# Changes to an antibody Fv directed at phosphocarrier protein HPr

Target, HPr from Negativicutes: MCQTVHCAVKGRLVGFRFILDGSDCIMTQEVVTIENKTGIHARPASIFVQTATKFKSKIQLKAKGKTVDAKSILMIMSLGLVKGTEITILADGPDEADAVKALKDLVDSKFGEE

Starting Fv, numbered sequentially along each chain: VH: QVQLVQSGAEVKKPGASVKVSCKASGYNFKHHLINWMRQAPGQGLEWMGWIYPLVDLTTYADKFQGRVTFTLDTSISTAYMELSRLRSDDTAVYYCARQPVSSSNSAVDKWGQGTLVTVSS VL: DVVMTQSPLSLPVTLGQPASISCRSSQSLLYDDDKSDLHWYLQKPGQSPQLLIYLASKRAWGVPDRFSGSGSGTDFTLKISRVEAEDVGVYYCMQDLDLRPTFGQGTKLEIK

Here is the predicted structure of the unmutated complex.
Amino acid sequence: MCQTVHCAVKGRLVGFRFILDGSDCIMTQEVVTIENKTGIHARPASIFVQTATKFKSKIQLKAKGKTVDAKSILMIMSLGLVKGTEITILADGPDEADAVKALKDLVDSKFGEE
Amino acid sequence: QVQLVQSGAEVKKPGASVKVSCKASGYNFKHHLINWMRQAPGQGLEWMGWIYPLVDLTTYADKFQGRVTFTLDTSISTAYMELSRLRSDDTAVYYCARQPVSSSNSAVDKWGQGTLVTVSS
Amino acid sequence: DVVMTQSPLSLPVTLGQPASISCRSSQSLLYDDDKSDLHWYLQKPGQSPQLLIYLASKRAWGVPDRFSGSGSGTDFTLKISRVEAEDVGVYYCMQDLDLRPTFGQGTKLEIK
Repeated sequence: MCQTVHCAVKGRLVGFRFILDGSDCIMTQEVVTIENKTGIHARPASIFVQTATKFKSKIQLKAKGKTVDAKSILMIMSLGLVKGTEITILADGPDEADAVKALKDLVDSKFGEE
Repeated sequence: QVQLVQSGAEVKKPGASVKVSCKASGYNFKHHLINWMRQAPGQGLEWMGWIYPLVDLTTYADKFQGRVTFTLDTSISTAYMELSRLRSDDTAVYYCARQPVSSSNSAVDKWGQGTLVTVSS
Repeated sequence: DVVMTQSPLSLPVTLGQPASISCRSSQSLLYDDDKSDLHWYLQKPGQSPQLLIYLASKRAWGVPDRFSGSGSGTDFTLKISRVEAEDVGVYYCMQDLDLRPTFGQGTKLEIK
């Protein structure tokens, strides 16, 4: 689901309200809670970033009031993403839906932790 | 009971390719890495790379980049390793082995029985 | 690349006597404050490797308590308190800190 309502600039309708609403919002996002014991650091962070990097879309992770590049190991590690942290995964690009699904599935799998 | 069952021994000529299968059972196939290792006769263990079925992510050891390909058939919980442009020094026993992503569990903890690949003229 | 160095490479032992194998890494293997990504495997003759010790000191399921691991960071030891005939084989240490495993050269344990 696209959360970039800012993409649809109010009052910029070019006679076709549908065009500005639909075409201005081509971004996919998902909200997920980190449930694995170790959170997203060290190995989970490496796997998360490697997974994000296989996609062409721009991918961001929003948590704790910050938005960072999900393809940057340094940025992801800097967030201190522990168990219980709610994160938003945002992707914008040709494979955005696949990117969000893969990263959500990865977090939901608890990175193989019981 | 966790099992990794590999395909049978192969004899190949230099320049050919080999594809080894690894069928997993007794666990959630998509949630663990599958590593590939090899061991030349009388030698130690050498890591070739891994594949993560959940997100179809692969990593290859530098030595094998460009010659090895890992693939999956998740419908039958099977991983494949294909090694191309075989040389005589590729003669080895090839192993698949599962591994959790996080260190909070066991490390590489279950190995297949091994597949002997012999490369000779 | 993390280089793993084992010693000794050959270890003849009398039945019932203790054995000790050393493993050193070229860099720290600390994963967490008190955990090291160092594991020990036994490859018995004609068999695939089997996990003995994980995270430096934890015994894998079914491994007898005569096997113990110790060490942290860069220096690690596997000990067998009393060697039995079934302990014959090649012992490997392995690190997987960044999920890019490297193995020691192996220590061949034999009964004298």

All structures and binding effects were computed, and experiments might show otherwise.

## 1. Heavy-chain 57

With L to Y at heavy-chain position 57, predicted binding was severely impaired. The leucine, in CDR-H2, had rested against target helix residues I47, Q50 and K54. The variant could not be placed reliably, perhaps because a rigid ring fitted this surface less well than leucine. The starting Fv remained the working design.

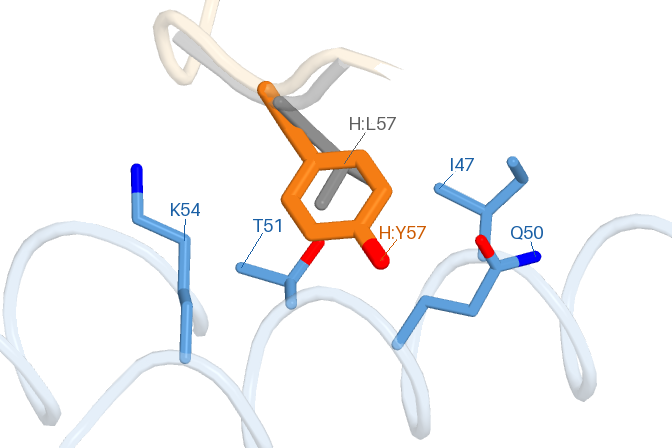
Heavy-chain L to Y at position 57, overlaid on the earlier pose, with the old side chain gray, the new orange, and target I47, Q50, T51 and K54 blue. Throughout, dashed lines are the polar contacts of just the one model drawn; the text follows the consensus of the predictions, so the two can differ.

## 2. Heavy-chain 54 and 99

Taken together, heavy-chain L to I at position 54 and Q to S at position 99 left predicted binding about level with the working design. The isoleucine kept target D105 but lost L106, and the serine gave up a faint contact with target R43. Heavy-chain V101 gained packing against target R43 and P44, possibly offsetting lost hydrogen bonds to target Q50, F111 and G112. Neither change was kept.

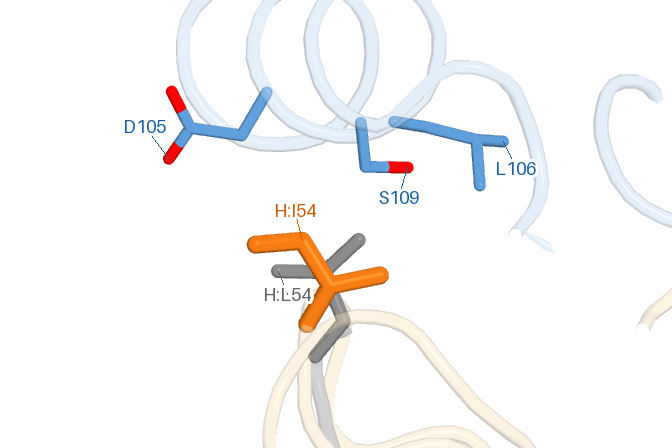
Heavy-chain L to I at position 54, beside target D105, L106 and S109.

## 3. Heavy-chain 31 and 55

The heavy chain was altered by H to Y at position 31 and V to F at position 55. The modelled grip was greatly loosened, and both were discarded. The histidine had touched target S109, while the valine sat among target T51, A102 and L106. No dependable pose emerged; crowding by phenylalanine was one possible cause.

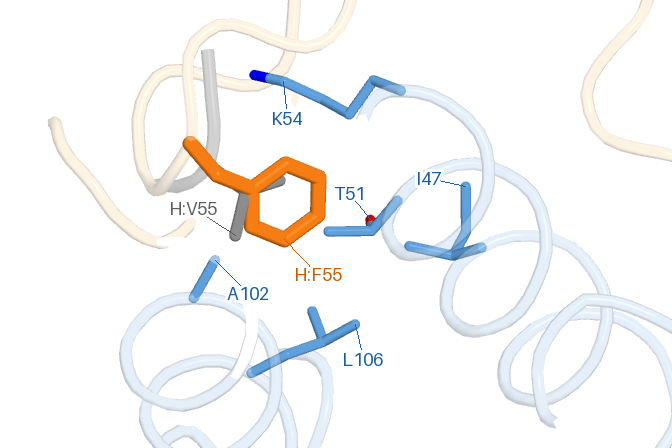
Heavy-chain V to F at position 55, overlaid near target T51, A102 and L106.

## 4. Heavy-chain 56 and light-chain 36

Heavy-chain D to G at position 56 with light-chain S to G at position 36 brought no clear predicted gain or loss, and was not adopted. The aspartate's backbone hydrogen bond to target K54 disappeared, as did bonds elsewhere to target Q50 and G112, suggesting that these were dispensable. Light-chain position 36 made no lasting contact either way.

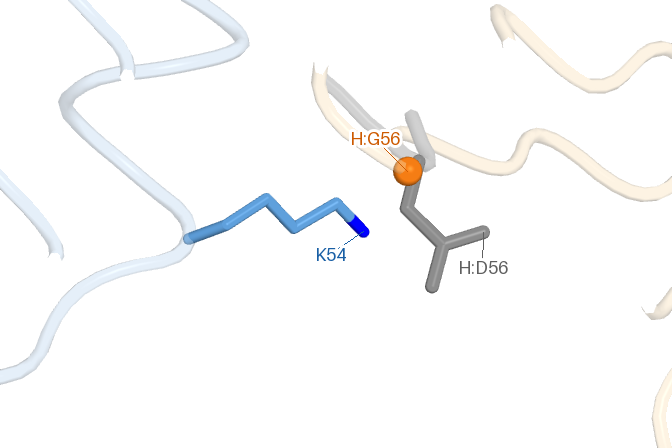
Heavy-chain D to G at position 56, beside target K54.

## 5. Heavy-chain 54, light-chain 37 and 96

The design combining heavy-chain L to V at position 54 with light-chain D to L at position 37 and D to N at position 96 was predicted to bind better, and became the working design. The valine preserved packing against target D105 and L106. Both aspartates had formed salt bridges with target R43; the leucine now only grazed it, while the asparagine hydrogen-bonded to it.

New packing joined heavy-chain H31 to target G112, heavy-chain V101 to target R43, and light-chain Y31 to target H41. This may have outweighed the loss of the salt bridges and of CDR-H3 hydrogen bonds to target F111–E113, although no single change could be credited.

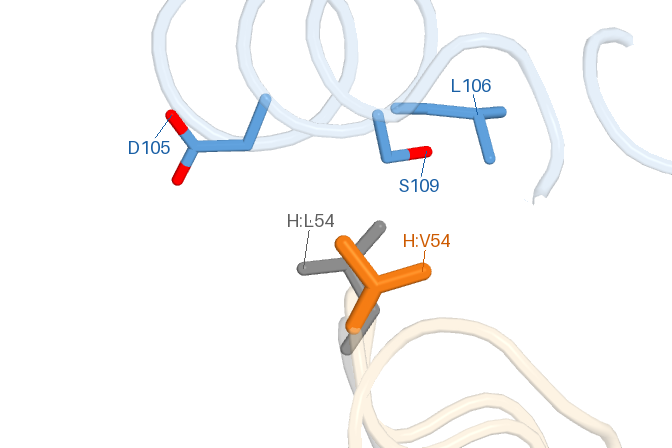
Heavy-chain L to V at position 54, beside target D105, L106 and S109.

## 6. Heavy-chain 104 and 106

With heavy-chain S to T at position 104 and S to P at position 106, the target was expected to be held more tightly, and both were carried forward. Before and after, position 104 lacked stable contacts and position 106 merely brushed target R43. That arginine gained a hydrogen bond to the heavy-chain P100 backbone and packing with light-chain L37, while losing bonds to the light-chain N96 side chain and L97 backbone. An indirect effect on the shape of CDR-H3 seemed plausible.

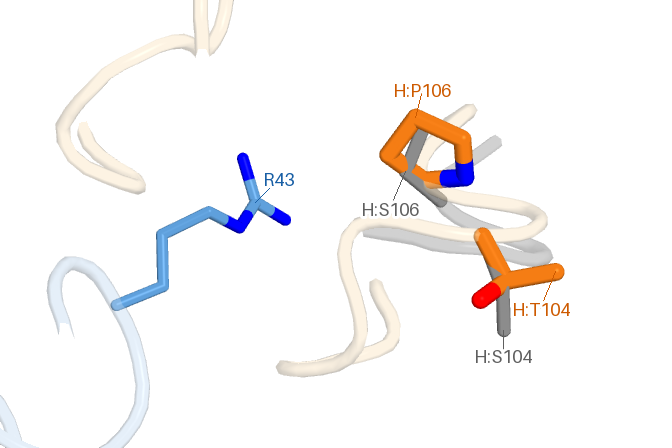
Heavy-chain S to P at position 106 and S to T at position 104, with target R43.

## 7. Heavy-chain 52 and 100, light-chain 37

After heavy-chain Y to N at position 52 and P to Y at position 100, plus light-chain L to H at position 37, computed binding was sharply impaired. The original tyrosine had covered target I47 and L106 and bonded to the F111 backbone; the proline and leucine had engaged target R43. Lost nonpolar packing may explain why this rejected design found no settled pose.

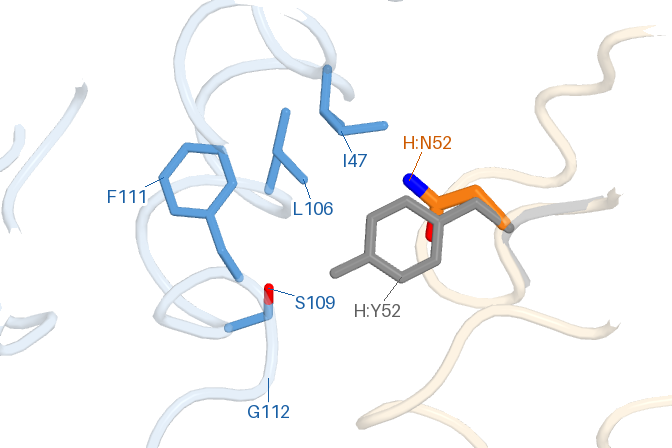
Heavy-chain Y to N at position 52, overlaid near target I47, L106 and F111.

## 8. Heavy-chain 33 and 57

Taken together, heavy-chain L to D at position 33 and L to G at position 57 gave far weaker predicted binding than the working design and were dropped. Both leucines had met target I47, the first only lightly. No pose was trustworthy, but glycine presumably removed packing along the target helix, while aspartate put charge near a hydrophobic residue.

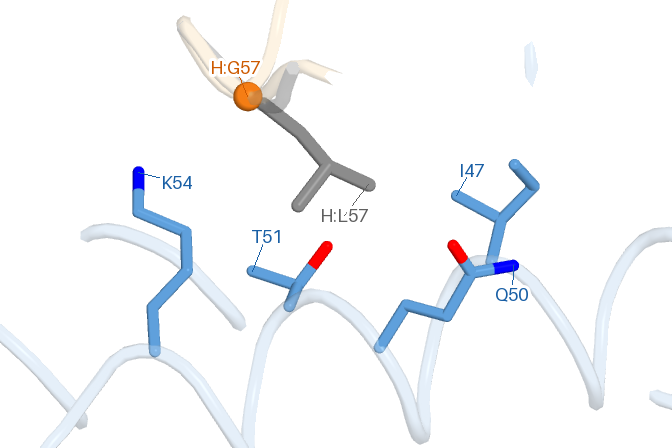
Heavy-chain L to G at position 57, overlaid near target I47, Q50 and K54.

## 9. Heavy-chain 55

The heavy chain was altered by V to Y at position 55. Its predicted grip was thereby much loosened, with no reliable pose, so valine stayed. This isolated change suggested that the niche between target T51, A102 and L106 required a compact, nonpolar side chain.

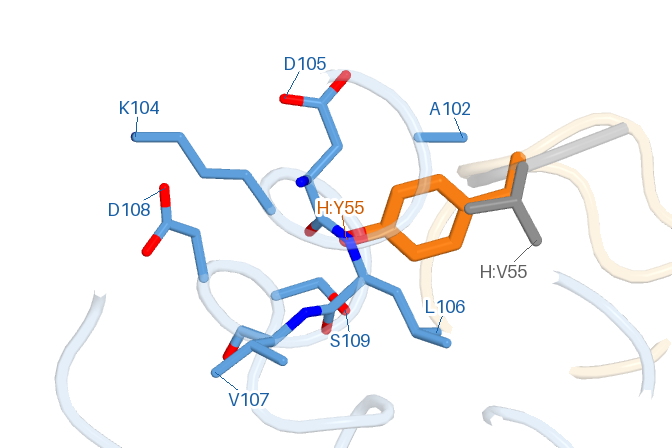
Heavy-chain V to Y at position 55, overlaid near target A102, D105 and L106.

## 10. Heavy-chain 55 and 57

Heavy-chain V to T at position 55 with L to I at position 57 was a design to drop: modelled binding was far worse and its placement uncertain. Threonine introduced a hydroxyl where valine had met target A102 and L106, and isoleucine shifted the branching that had fitted target I47, Q50 and K54. Either subtle difference could have been responsible.

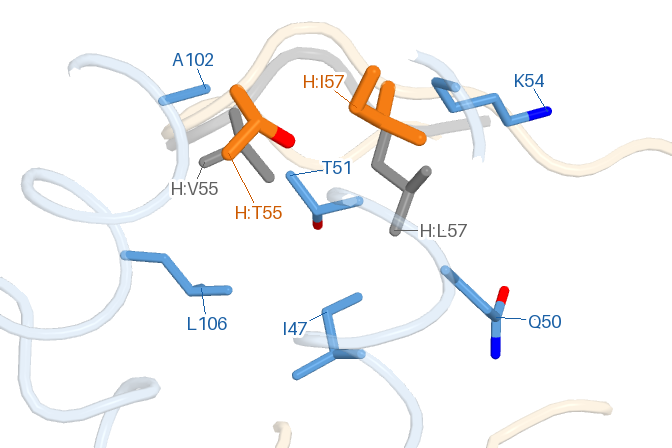
Heavy-chain L to I at position 57 and V to T at position 55, beside target I47, T51, K54 and L106.

## 11. Heavy-chain 59 and 102

The design with heavy-chain T to D at position 59 and S to D at position 102 was predicted to bind far worse and was set aside. The threonine had hydrogen-bonded to target Q50, and the serine had lain against target E113. Repulsion from that glutamate was plausible, though no firm pose supported it.

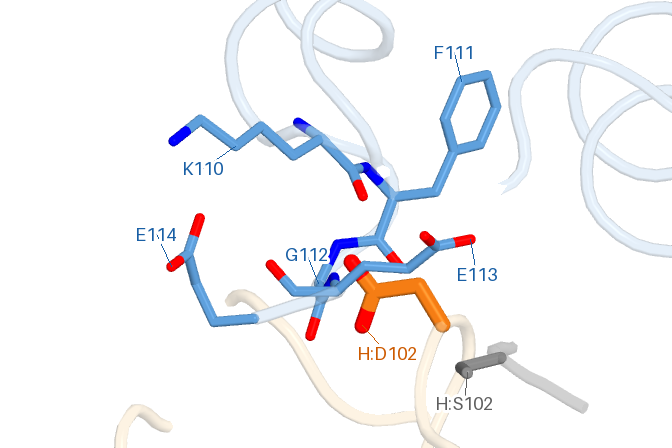
Heavy-chain S to D at position 102, overlaid near target F111, E113 and E114.

## 12. Heavy-chain 54 and 55, light-chain 99

With heavy-chain V to L at position 54 and V to W at position 55, plus light-chain L to V at position 99, the target was expected to be held much more weakly. None was kept, and the pose was unresolved. Leucine had been tolerated at heavy-chain position 54, so likelier causes were tryptophan overfilling the niche by target L106, or the shorter light-chain residue losing target R43 and I47.

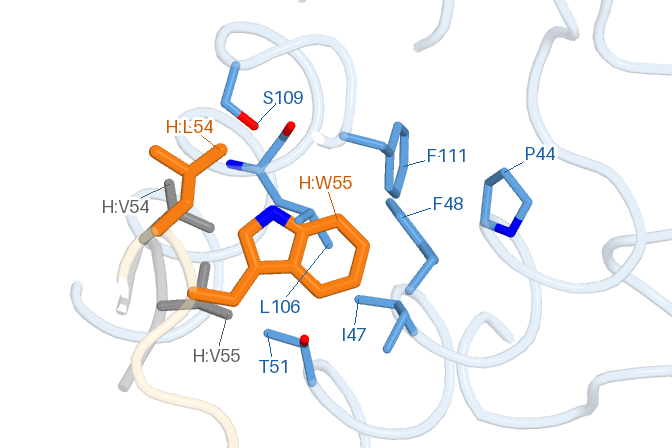
Heavy-chain V to W at position 55 and V to L at position 54, overlaid near target I47, T51 and L106.

## 13. Heavy-chain 54, 101 and 102

After heavy-chain V to H at position 54, V to Q at position 101 and S to Y at position 102, predicted binding was heavily impaired, and the working design stood. These positions had respectively skimmed target D105, L106 and S109, nestled against target R43, P44 and I47, and touched target E113. Each replacement was larger, but without a credible pose the cause remained open.

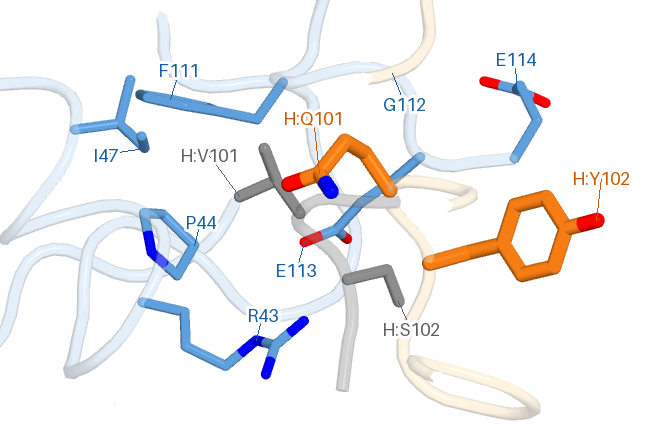
Heavy-chain V to Q at position 101 and S to Y at position 102, overlaid near target R43, P44, I47 and E113.

## 14. Light-chain 31

Taken alone, light-chain Y to R at position 31 made predicted binding far weaker than in the working design and was rejected. The CDR-L1 tyrosine had lain against target A42 and R43 and bonded to the R43 backbone. The variant had no dependable pose, suggesting that tyrosine's particular fit mattered; charge repulsion may have added to the loss.

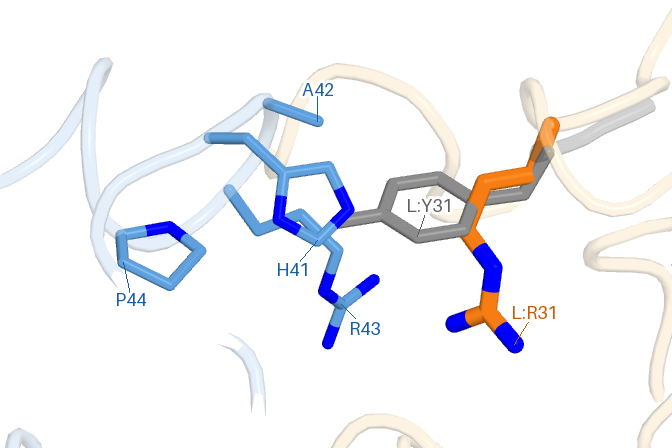
Light-chain Y to R at position 31, overlaid near target H41, A42 and R43.

## 15. Heavy-chain 52, light-chain 31 and 32

The binder was altered by heavy-chain Y to A at position 52, with light-chain Y to W at position 31 and D to S at position 32. Its computed grip slackened greatly, leaving no convincing pose, and all were discarded. The changes replaced the ring covering target I47 and L106, the ring against target A42 and R43, and a hydrogen-bond partner of target H41. Their effects could not be separated.

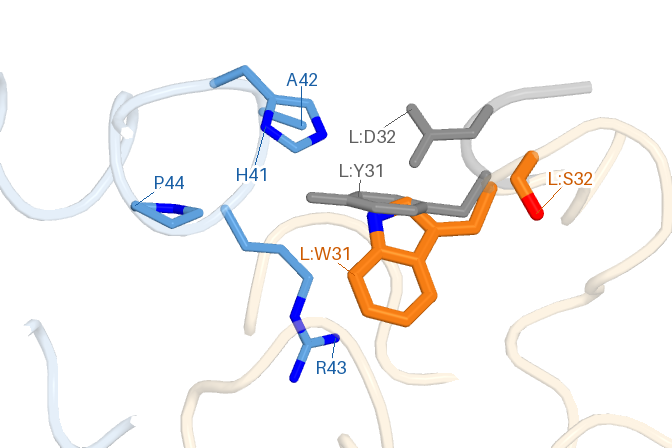
Light-chain Y to W at position 31 and D to S at position 32, overlaid near target H41, A42 and R43.

## 16. Heavy-chain 32

Heavy-chain H to F at position 32 was a change to keep: predicted binding improved, and it entered the working design. The CDR-H1 histidine had made no persistent contact, whereas phenylalanine rested on target G112, and neighbouring heavy-chain H31 gained a backbone-to-backbone hydrogen bond with that residue. Glycine's lack of a side chain probably let the nonpolar ring approach closely.

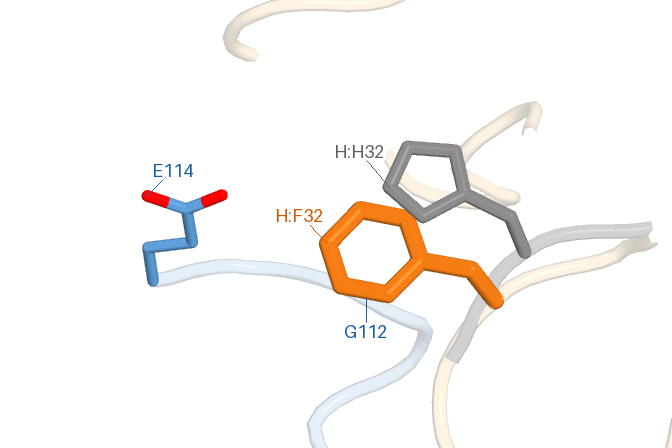
Heavy-chain H to F at position 32, beside target G112 and E114.

## 17. Heavy-chain 106 and light-chain 31

The design with heavy-chain P to Q at position 106 and light-chain Y to L at position 31 was predicted to bind far worse and was not retained. The tyrosine had packed against and hydrogen-bonded to target H41, A42 and R43; leucine only grazed A42. Glutamine lost proline's slight contact with target R43, and further contacts with target R43, F111 and E113 vanished. Given design 14, losing the tyrosine was the likelier cause.

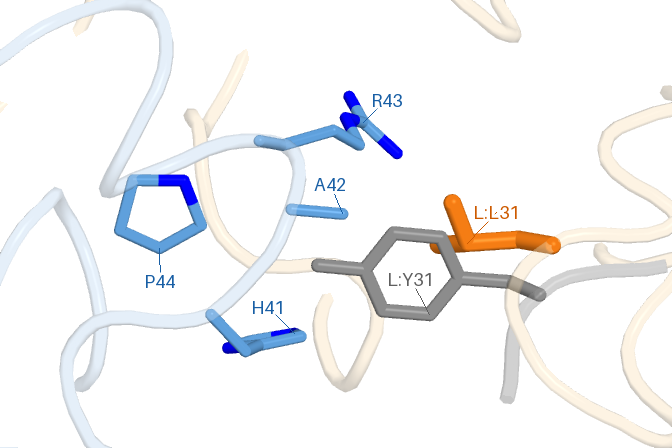
Light-chain Y to L at position 31, beside target H41, A42 and R43.

## Final design and target preferences

Design 16, which included the changes from designs 5 and 6, was the best overall, with a confidently modelled interface and far better predicted binding than the start.

Final Fv: VH: QVQLVQSGAEVKKPGASVKVSCKASGYNFKHFLINWMRQAPGQGLEWMGWIYPVVDLTTYADKFQGRVTFTLDTSISTAYMELSRLRSDDTAVYYCARQPVSSTNPAVDKWGQGTLVTVSS VL: DVVMTQSPLSLPVTLGQPASISCRSSQSLLYDDDKSLLHWYLQKPGQSPQLLIYLASKRAWGVPDRFSGSGSGTDFTLKISRVEAEDVGVYYCMQNLDLRPTFGQGTKLEIK

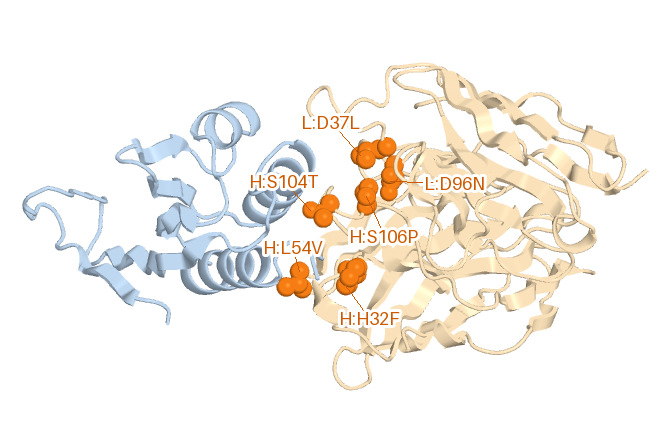
The final complex, with the target pale blue, the binder pale orange and side chains differing from the start as orange spheres.

The predictions favored closely fitted nonpolar packing on the target helices: aromatic heavy-chain W50 and Y52 over target I47, compact heavy-chain V55 among target T51, A102 and L106, and heavy-chain L57 along target I47, Q50 and K54. Target R43 was accommodated without the original salt bridges, through backbone hydrogen bonds and packing from heavy-chain V101 and light-chain L37 and L99. Light-chain Y31 supplied a hydrogen-bonding aromatic side chain for target H41–R43. At the target's tail, heavy-chain F32 suited target G112, and the small hydroxyl-bearing heavy-chain S102 and T104 bonded to target E113.

The predictions most clearly disfavored tyrosine at heavy-chain position 55 or 57 and arginine at light-chain position 31. Combined changes also argued, less directly, against the other replacements tried at those sites, removing the heavy-chain Y52 ring, or placing negative charge beside target E113.